Engineer: The site has a lone charged residue, an arginine, on a mostly helical surface of nonpolar and small polar side chains. It belongs to a DUF3572 domain-containing protein from Hyphomicrobiaceae, and the binder is a nanobody.

Target sequence: MKKLKLSHEEAEIIGIQALTFIASDPAQLERFAINTGVSAESLRQRAGTSEILLACLGELLRNEPDLLMFCANSDIPPESIQIAEAVLVGTIRDAE

Starting nanobody: QVQLQESGGGLVQAGDSLRLSCTTSGSSISDNAMGWFRQAPGEEREFGASINIFDLTKYADSVKGRFTISRDNAKNTVYLQMNSLKAEDTAVYYCAADDLGLSTEPATFSYWGQGTQVTVSS

The two are predicted to dock like this:
Amino acid sequence: MKKLKLSHEEAEIIGIQALTFIASDPAQLERFAINTGVSAESLRQRAGTSEILLACLGELLRNEPDLLMFCANSDIPPESIQIAEAVLVGTIRDAE
Amino acid sequence: QVQLQESGGGLVQAGDSLRLSCTTSGSSISDNAMGWFRQAPGEEREFGASINIFDLTKYADSVKGRFTISRDNAKNTVYLQMNSLKAEDTAVYYCAADDLGLSTEPATFSYWGQGTQVTVSS
């Protein structure tokens, strides 16, 4: 199977879609906040940062039913989610 | 506290276009998800369109392809461009906001304007 490549911009777009998906379901947003420690106030200030987008992708990857629902709703292959996560991890490491 | 004021309503003929505007005060539209809803006499308020802080949009099936939601952050204004208007589009149109700003789903809106009447004659 050929390895997928994503640009930083493509990974950010996927992350933004994941954030929007999580934020659109109150129960899912509550689980996200509990699991990551990110408050609603912090989300307003930090939405769109690589750290928040990475946190969203990580939450989906840890919950397969949510991941599959997200991928179906967004028409994104599940394998692209892991690749997007890896790209955003590289962005954070480069900024350190 | 977000405060919303609609404008641009009026009487038009079927097939015409109309653009509604909504201005915000007390918050920037760049920090809010914004939406347009409508309510015909004797009916429940119906979702029309929404846009979040990332410019992701959602439309009700009844308006998809005819209505376009957009925003101008510099003018602190959200718009609803309504094309190919039909008599069935006659309603009071409400601007709405969600101050978390992230969702496009209609159930998340908690701030509302007073509404502007749109009447489409046959």

What holds them together?

Analyst: Every structure and binding effect here is a computational prediction, not a measurement. Numbering runs sequentially along each chain. In the binder's CDR2, Asn52 hydrogen-bonds to target Thr20, while Phe54 and Leu56 cover target Ile16 and its neighbours. In CDR3, Asp99 and Leu102 meet the target around Arg44 and Leu19, and Ser103 and Glu105 meet its Ser24.

Engineer: Each trial modifies the working design, the best so far. What does the CDR2 swap L56Y do?

Analyst: It ranks lower. Leu56 rests against target Ile16 and Thr20, and with tyrosine the complex has no dependable arrangement. The larger ring may be hard to accommodate in this setting.

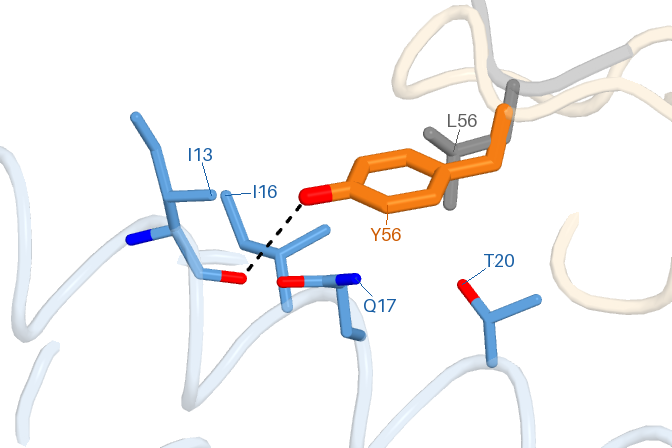
L56Y near target Ile16, Gln17 and Thr20, with the old side chain gray, the new one orange and target residues blue. Each close-up shows one of several predicted models, with close polar atoms joined by dashes; a bond that most other predictions lack is treated as absent in the text.

Engineer: How about N52E, I53V and L102V?

Analyst: They underperform in silico, leaving the binder's placement uncertain. Glutamate cannot donate a hydrogen bond to target Thr20 as asparagine can, and valine shortens the reach toward target Leu19, Ala23 and Leu43. Either could matter; Ile53 has no consistent contact to lose.

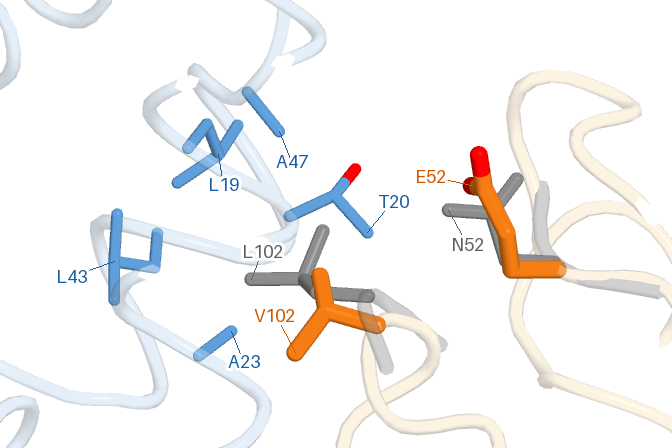
L102V and N52E overlaid on the working pose, near target Leu19, Thr20 and Leu43.

Engineer: And I53L with L100I and L102A?

Analyst: That variant scores below the working design and has no clear docking position. Binder Leu100 only grazes target Leu29, Ala40 and Arg44, so I suspect the loss of nonpolar bulk at 102, though nothing isolates it.

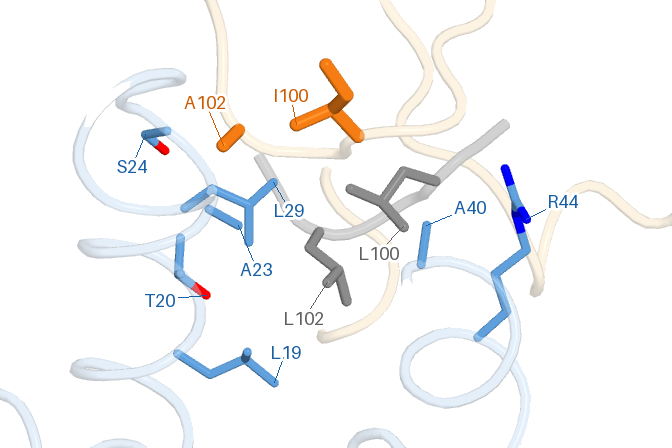
L102A and L100I overlaid on the working pose, near target Leu19, Ala23, Leu29 and Arg44.

Engineer: What of N52L, F54W and L100W?

Analyst: Predicted affinity decreases. Leucine cannot keep Asn52's hydrogen bond, and tryptophan may crowd Phe54's place among target Ile16, Leu19, Ala47 and Gly48. Without a reliable pose, the swap at 100 cannot be judged separately.

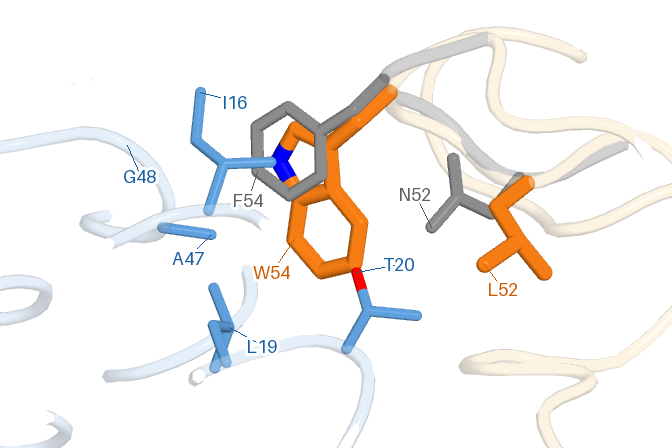
F54W and N52L overlaid on the working pose, near target Ile16, Thr20 and Ala47.

Engineer: D98S, in CDR3?

Analyst: It is predicted to be harmful, and the pose becomes doubtful. Asp98 has no regular target partner, so contacts don't explain this. It might support the loop's shape.

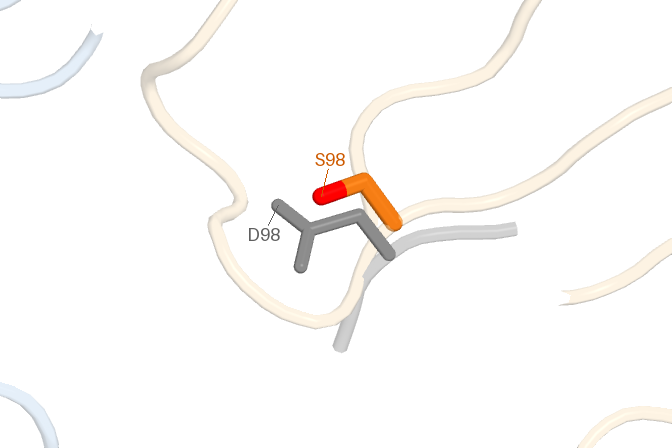
D98S, with no target residue close enough to draw.

Engineer: How do N52S, L56R and E105D fare?

Analyst: They rank lower, with the interface unresolved. Serine and aspartate may fall short of target Thr20 and Ser24, respectively, while arginine brings charge beside the nonpolar Ile16.

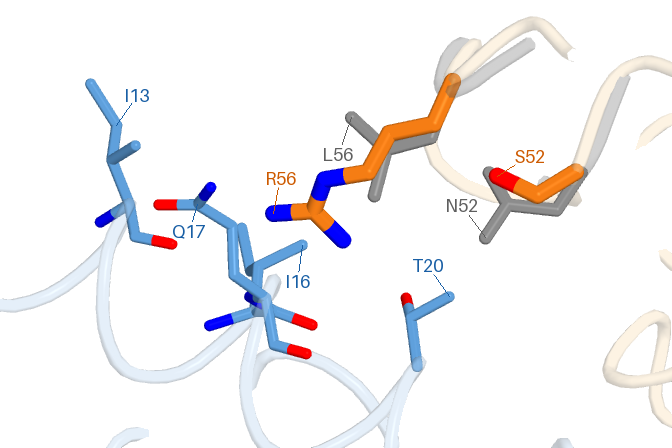
L56R and N52S overlaid on the working pose, near target Ile16 and Thr20.

Engineer: S103H?

Analyst: This CDR3 swap underperforms in silico. Binder Ser103 sits against target Ser24 and hydrogen-bonds to it. The variant finds no settled position, perhaps because histidine's ring is too bulky for that close approach.

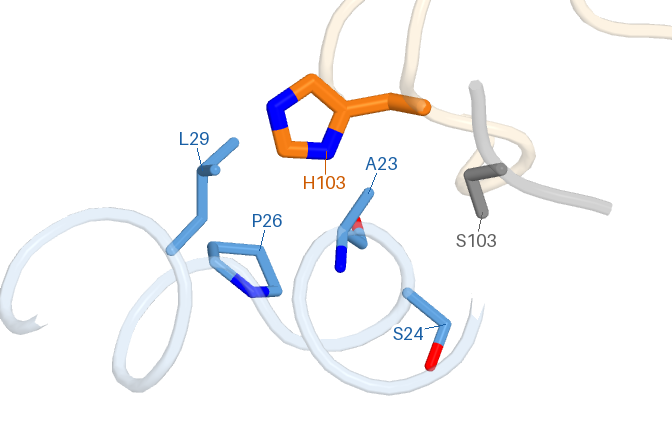
S103H near target Ala23, Ser24 and Pro26.

Engineer: What does L56A do?

Analyst: Predicted affinity decreases, and the docking is unreliable. A methyl group probably covers too little of target Ile16 and Thr20 to replace leucine.

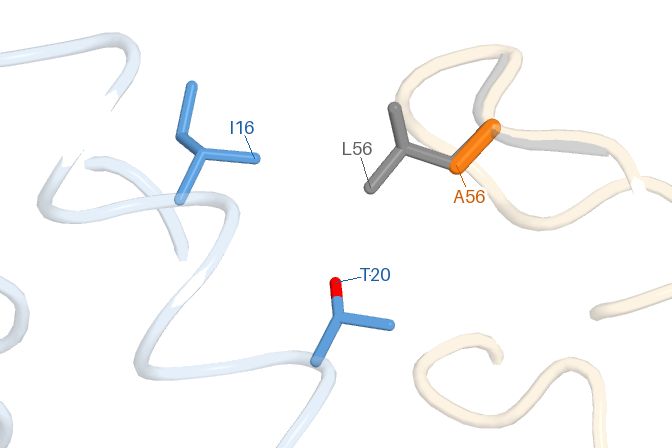
L56A overlaid on the working pose, near target Ile16 and Thr20.

Engineer: And L56S, L102V and S110A together?

Analyst: They score below the working design, with no trustworthy pose. Both leucines shrink, plausibly uncovering nonpolar surface around target Ile16 and Leu19. Binder Ser110 makes no lasting contact.

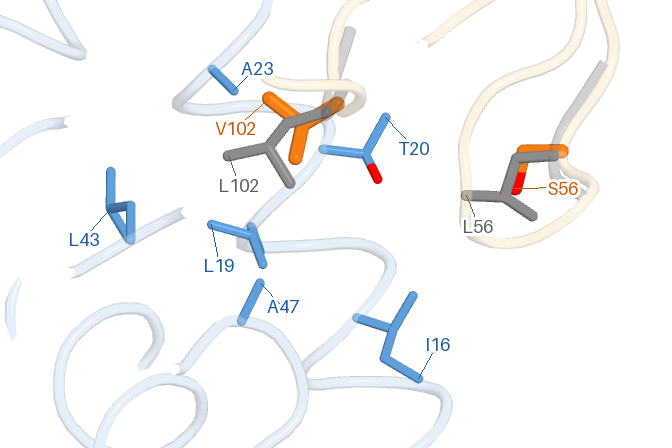
L102V and L56S overlaid on the working pose, near target Ile16, Leu19 and Leu43.

Engineer: How about F54W, D99R and L102F?

Analyst: The combination is predicted to be harmful, and its geometry is uncertain. Binder Asp99 forms a backbone hydrogen bond with target Arg44, so arginine there could bring like charges together. The larger rings may also crowd the area around target Leu19.

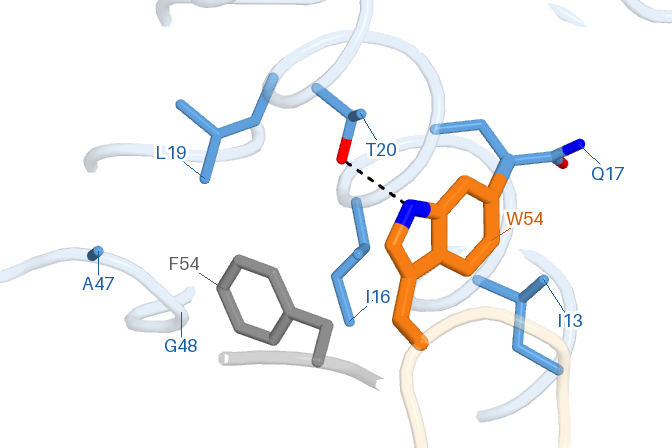
F54W near target Ile16, Leu19, Ala47 and Gly48.

Engineer: L102F, T104P and E105G, all in CDR3?

Analyst: That design ranks lower and cannot be placed with confidence. Binder Thr104 brushes target Ser24, and Glu105 leans on it. Proline restricts the backbone and glycine loosens it, so the loop may change shape, besides carrying extra bulk at 102.

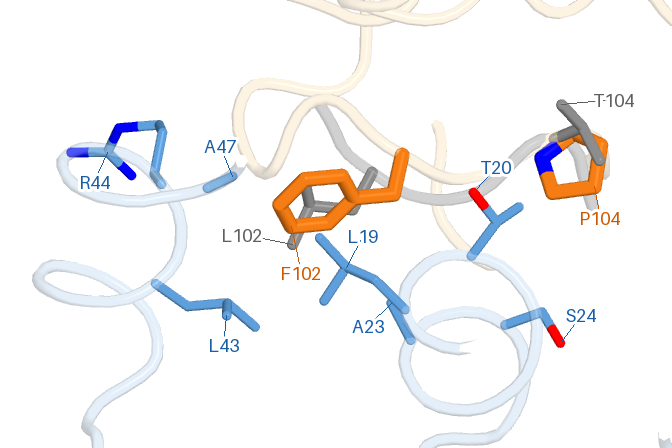
L102F and T104P near target Leu19, Ser24 and Leu43.

Engineer: What happens with L56Y, D99E and L100W?

Analyst: Predicted affinity increases greatly, and this becomes the working design. Where Leu100 made only glancing contact, Trp100 nestles against target Ala23, Leu29, Ala40 and Arg44. Its ring can donate a hydrogen bond, and here it makes one to the Ala40 backbone, while its own backbone bonds to Arg44. Glu99 only skims that arginine, losing Asp99's bond. Tyr56 lies against target Ile16 and Gln17 instead of Ile16 and Thr20.

Other contacts shift too. Binder Ile53 and Leu102 gain Arg44, Leu102 leaves Ala23, and Thr104 takes over from Ser103 in bonding to target Ser24.

Engineer: So which swap is responsible?

Analyst: The contacts suggest Trp100, but none is isolated. L56Y ranks lower alone, and L100W ranks lower alongside N52L and F54W, so context appears to matter.

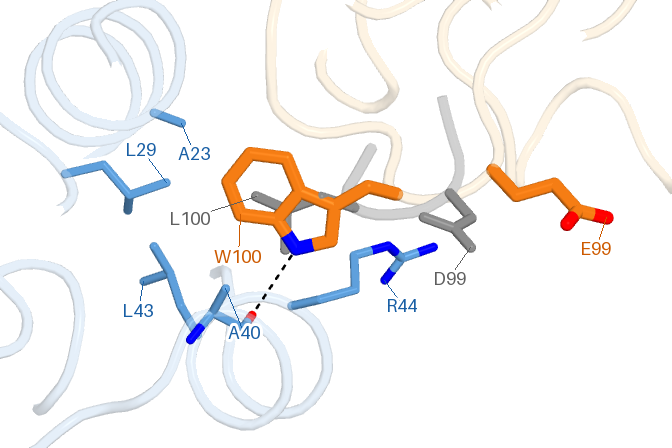
L100W and D99E near target Ala23, Leu29, Ala40 and Arg44.

Engineer: From there, what does L102I do?

Analyst: It ranks far lower. Isoleucine keeps leucine's contacts with target Leu19, Leu43 and Arg44 and adds Ala23, so the contacts don't explain the drop. Branching nearer the backbone may strain the fit.

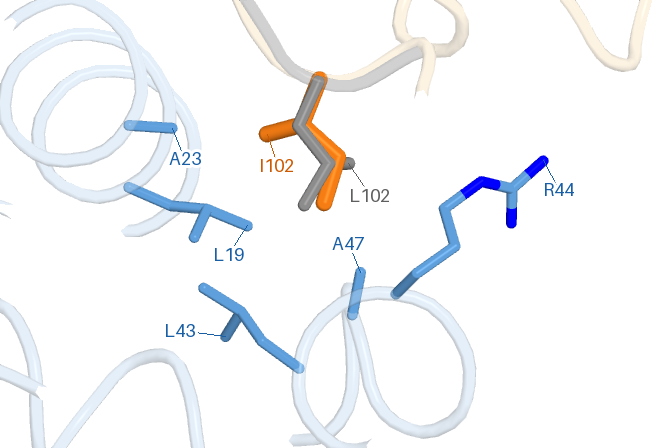
L102I near target Leu19, Ala23, Leu43 and Arg44.

Engineer: And D31N, Y56P and E105G?

Analyst: They underperform badly in silico, with no convincing pose. Proline removes the ring lying on target Ile16 and Gln17, and glycine removes a side chain beside Ser24. Asp31, in CDR1, only lightly touches target Arg44, but loses a complementary charge. The blame may be shared.

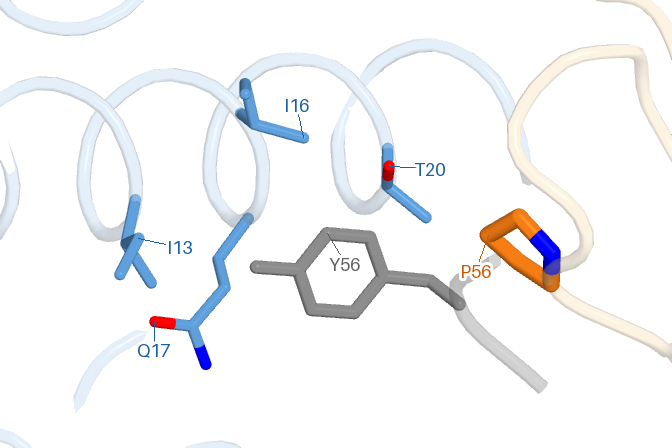
Y56P near target Ile13, Ile16, Gln17 and Thr20.

Engineer: Y56R alone?

Analyst: Predicted affinity decreases sharply, and the binding position becomes unclear. A flexible, charged chain seems a poor substitute for tyrosine's flat face against target Ile16 and Gln17.

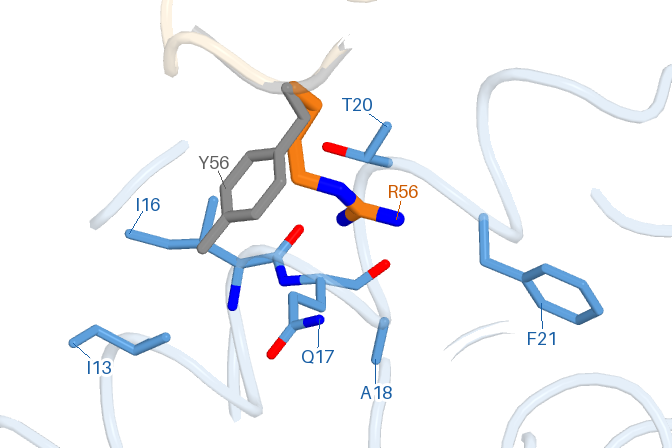
Y56R overlaid on the working pose, near target Ile16, Gln17 and Phe21.

Engineer: What about W100L, L102F and T108F?

Analyst: They score far below the working design and give no well-defined complex. Leucine cannot match tryptophan's breadth or its bond to target Ala40. That fits an anchoring role for Trp100, but Leu102 also changes, as does Thr108, which has no stable contact.

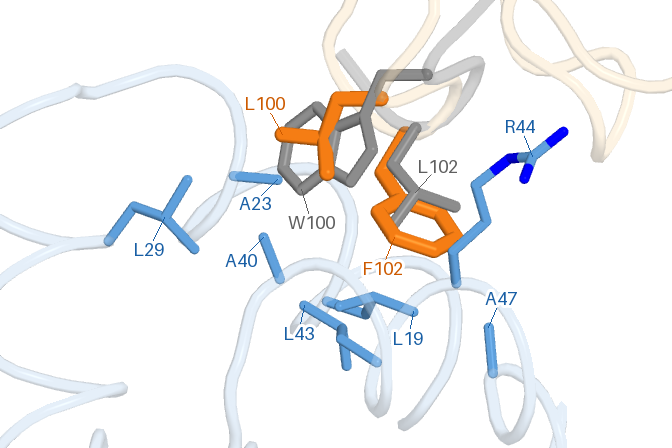
L102F and W100L near target Leu19, Leu29, Ala40 and Arg44.

Engineer: And E105T?

Analyst: It outperforms the working design in silico and is carried forward. Glu105 simply rests against target Ser24, whereas Thr105 hydrogen-bonds to its backbone. A short hydroxyl-bearing side chain seems to suit this polar edge.

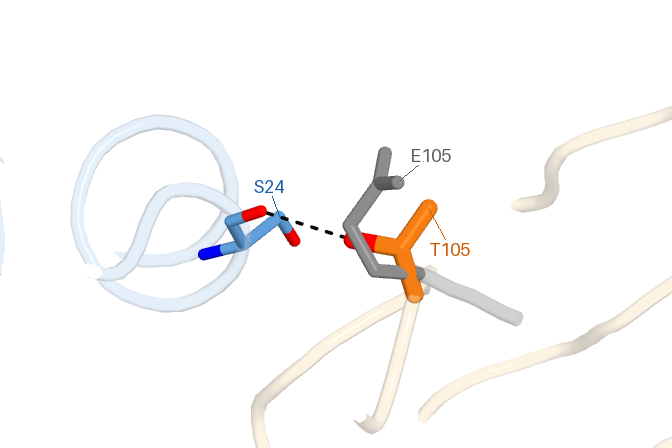
E105T beside target Ser24.

Engineer: Which design is best overall?

Analyst: The one carrying L56Y, D99E, L100W and E105T. It ranks far higher than the start, with a confidently modelled interface.

Final nanobody: QVQLQESGGGLVQAGDSLRLSCTTSGSSISDNAMGWFRQAPGEEREFGASINIFDYTKYADSVKGRFTISRDNAKNTVYLQMNSLKAEDTAVYYCAADEWGLSTTPATFSYWGQGTQVTVSS

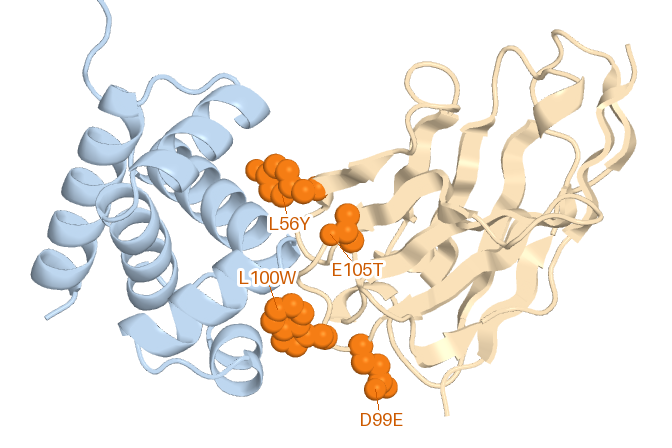
The final complex, with the target pale blue, the binder pale orange and changed side chains as orange spheres.

Engineer: So what does this target want from a binder?

Analyst: The predictions favor tryptophan at binder position 100, against target Leu29, Ala40 and Arg44, with Leu102 beside it on Leu19 and Leu43. Binder Ile53 and the Asp31 backbone also engage that arginine. Phe54 and Tyr56 supply aromatic cover for target Ile16, though tyrosine is favored only with Glu99 and Trp100 present. Small polar side chains provide hydrogen bonds: Asn52 to target Thr20, and Thr104 and Thr105 to target Ser24.

The predictions argue against arginine or very small residues at 56, and against replacing Leu102, even with isoleucine. They also caution against changing Asn52 or enlarging Phe54, although those swaps appear only in combinations. On the starting design, D98S and S103H each rank lower, so even residues outside the final contacts deserve care.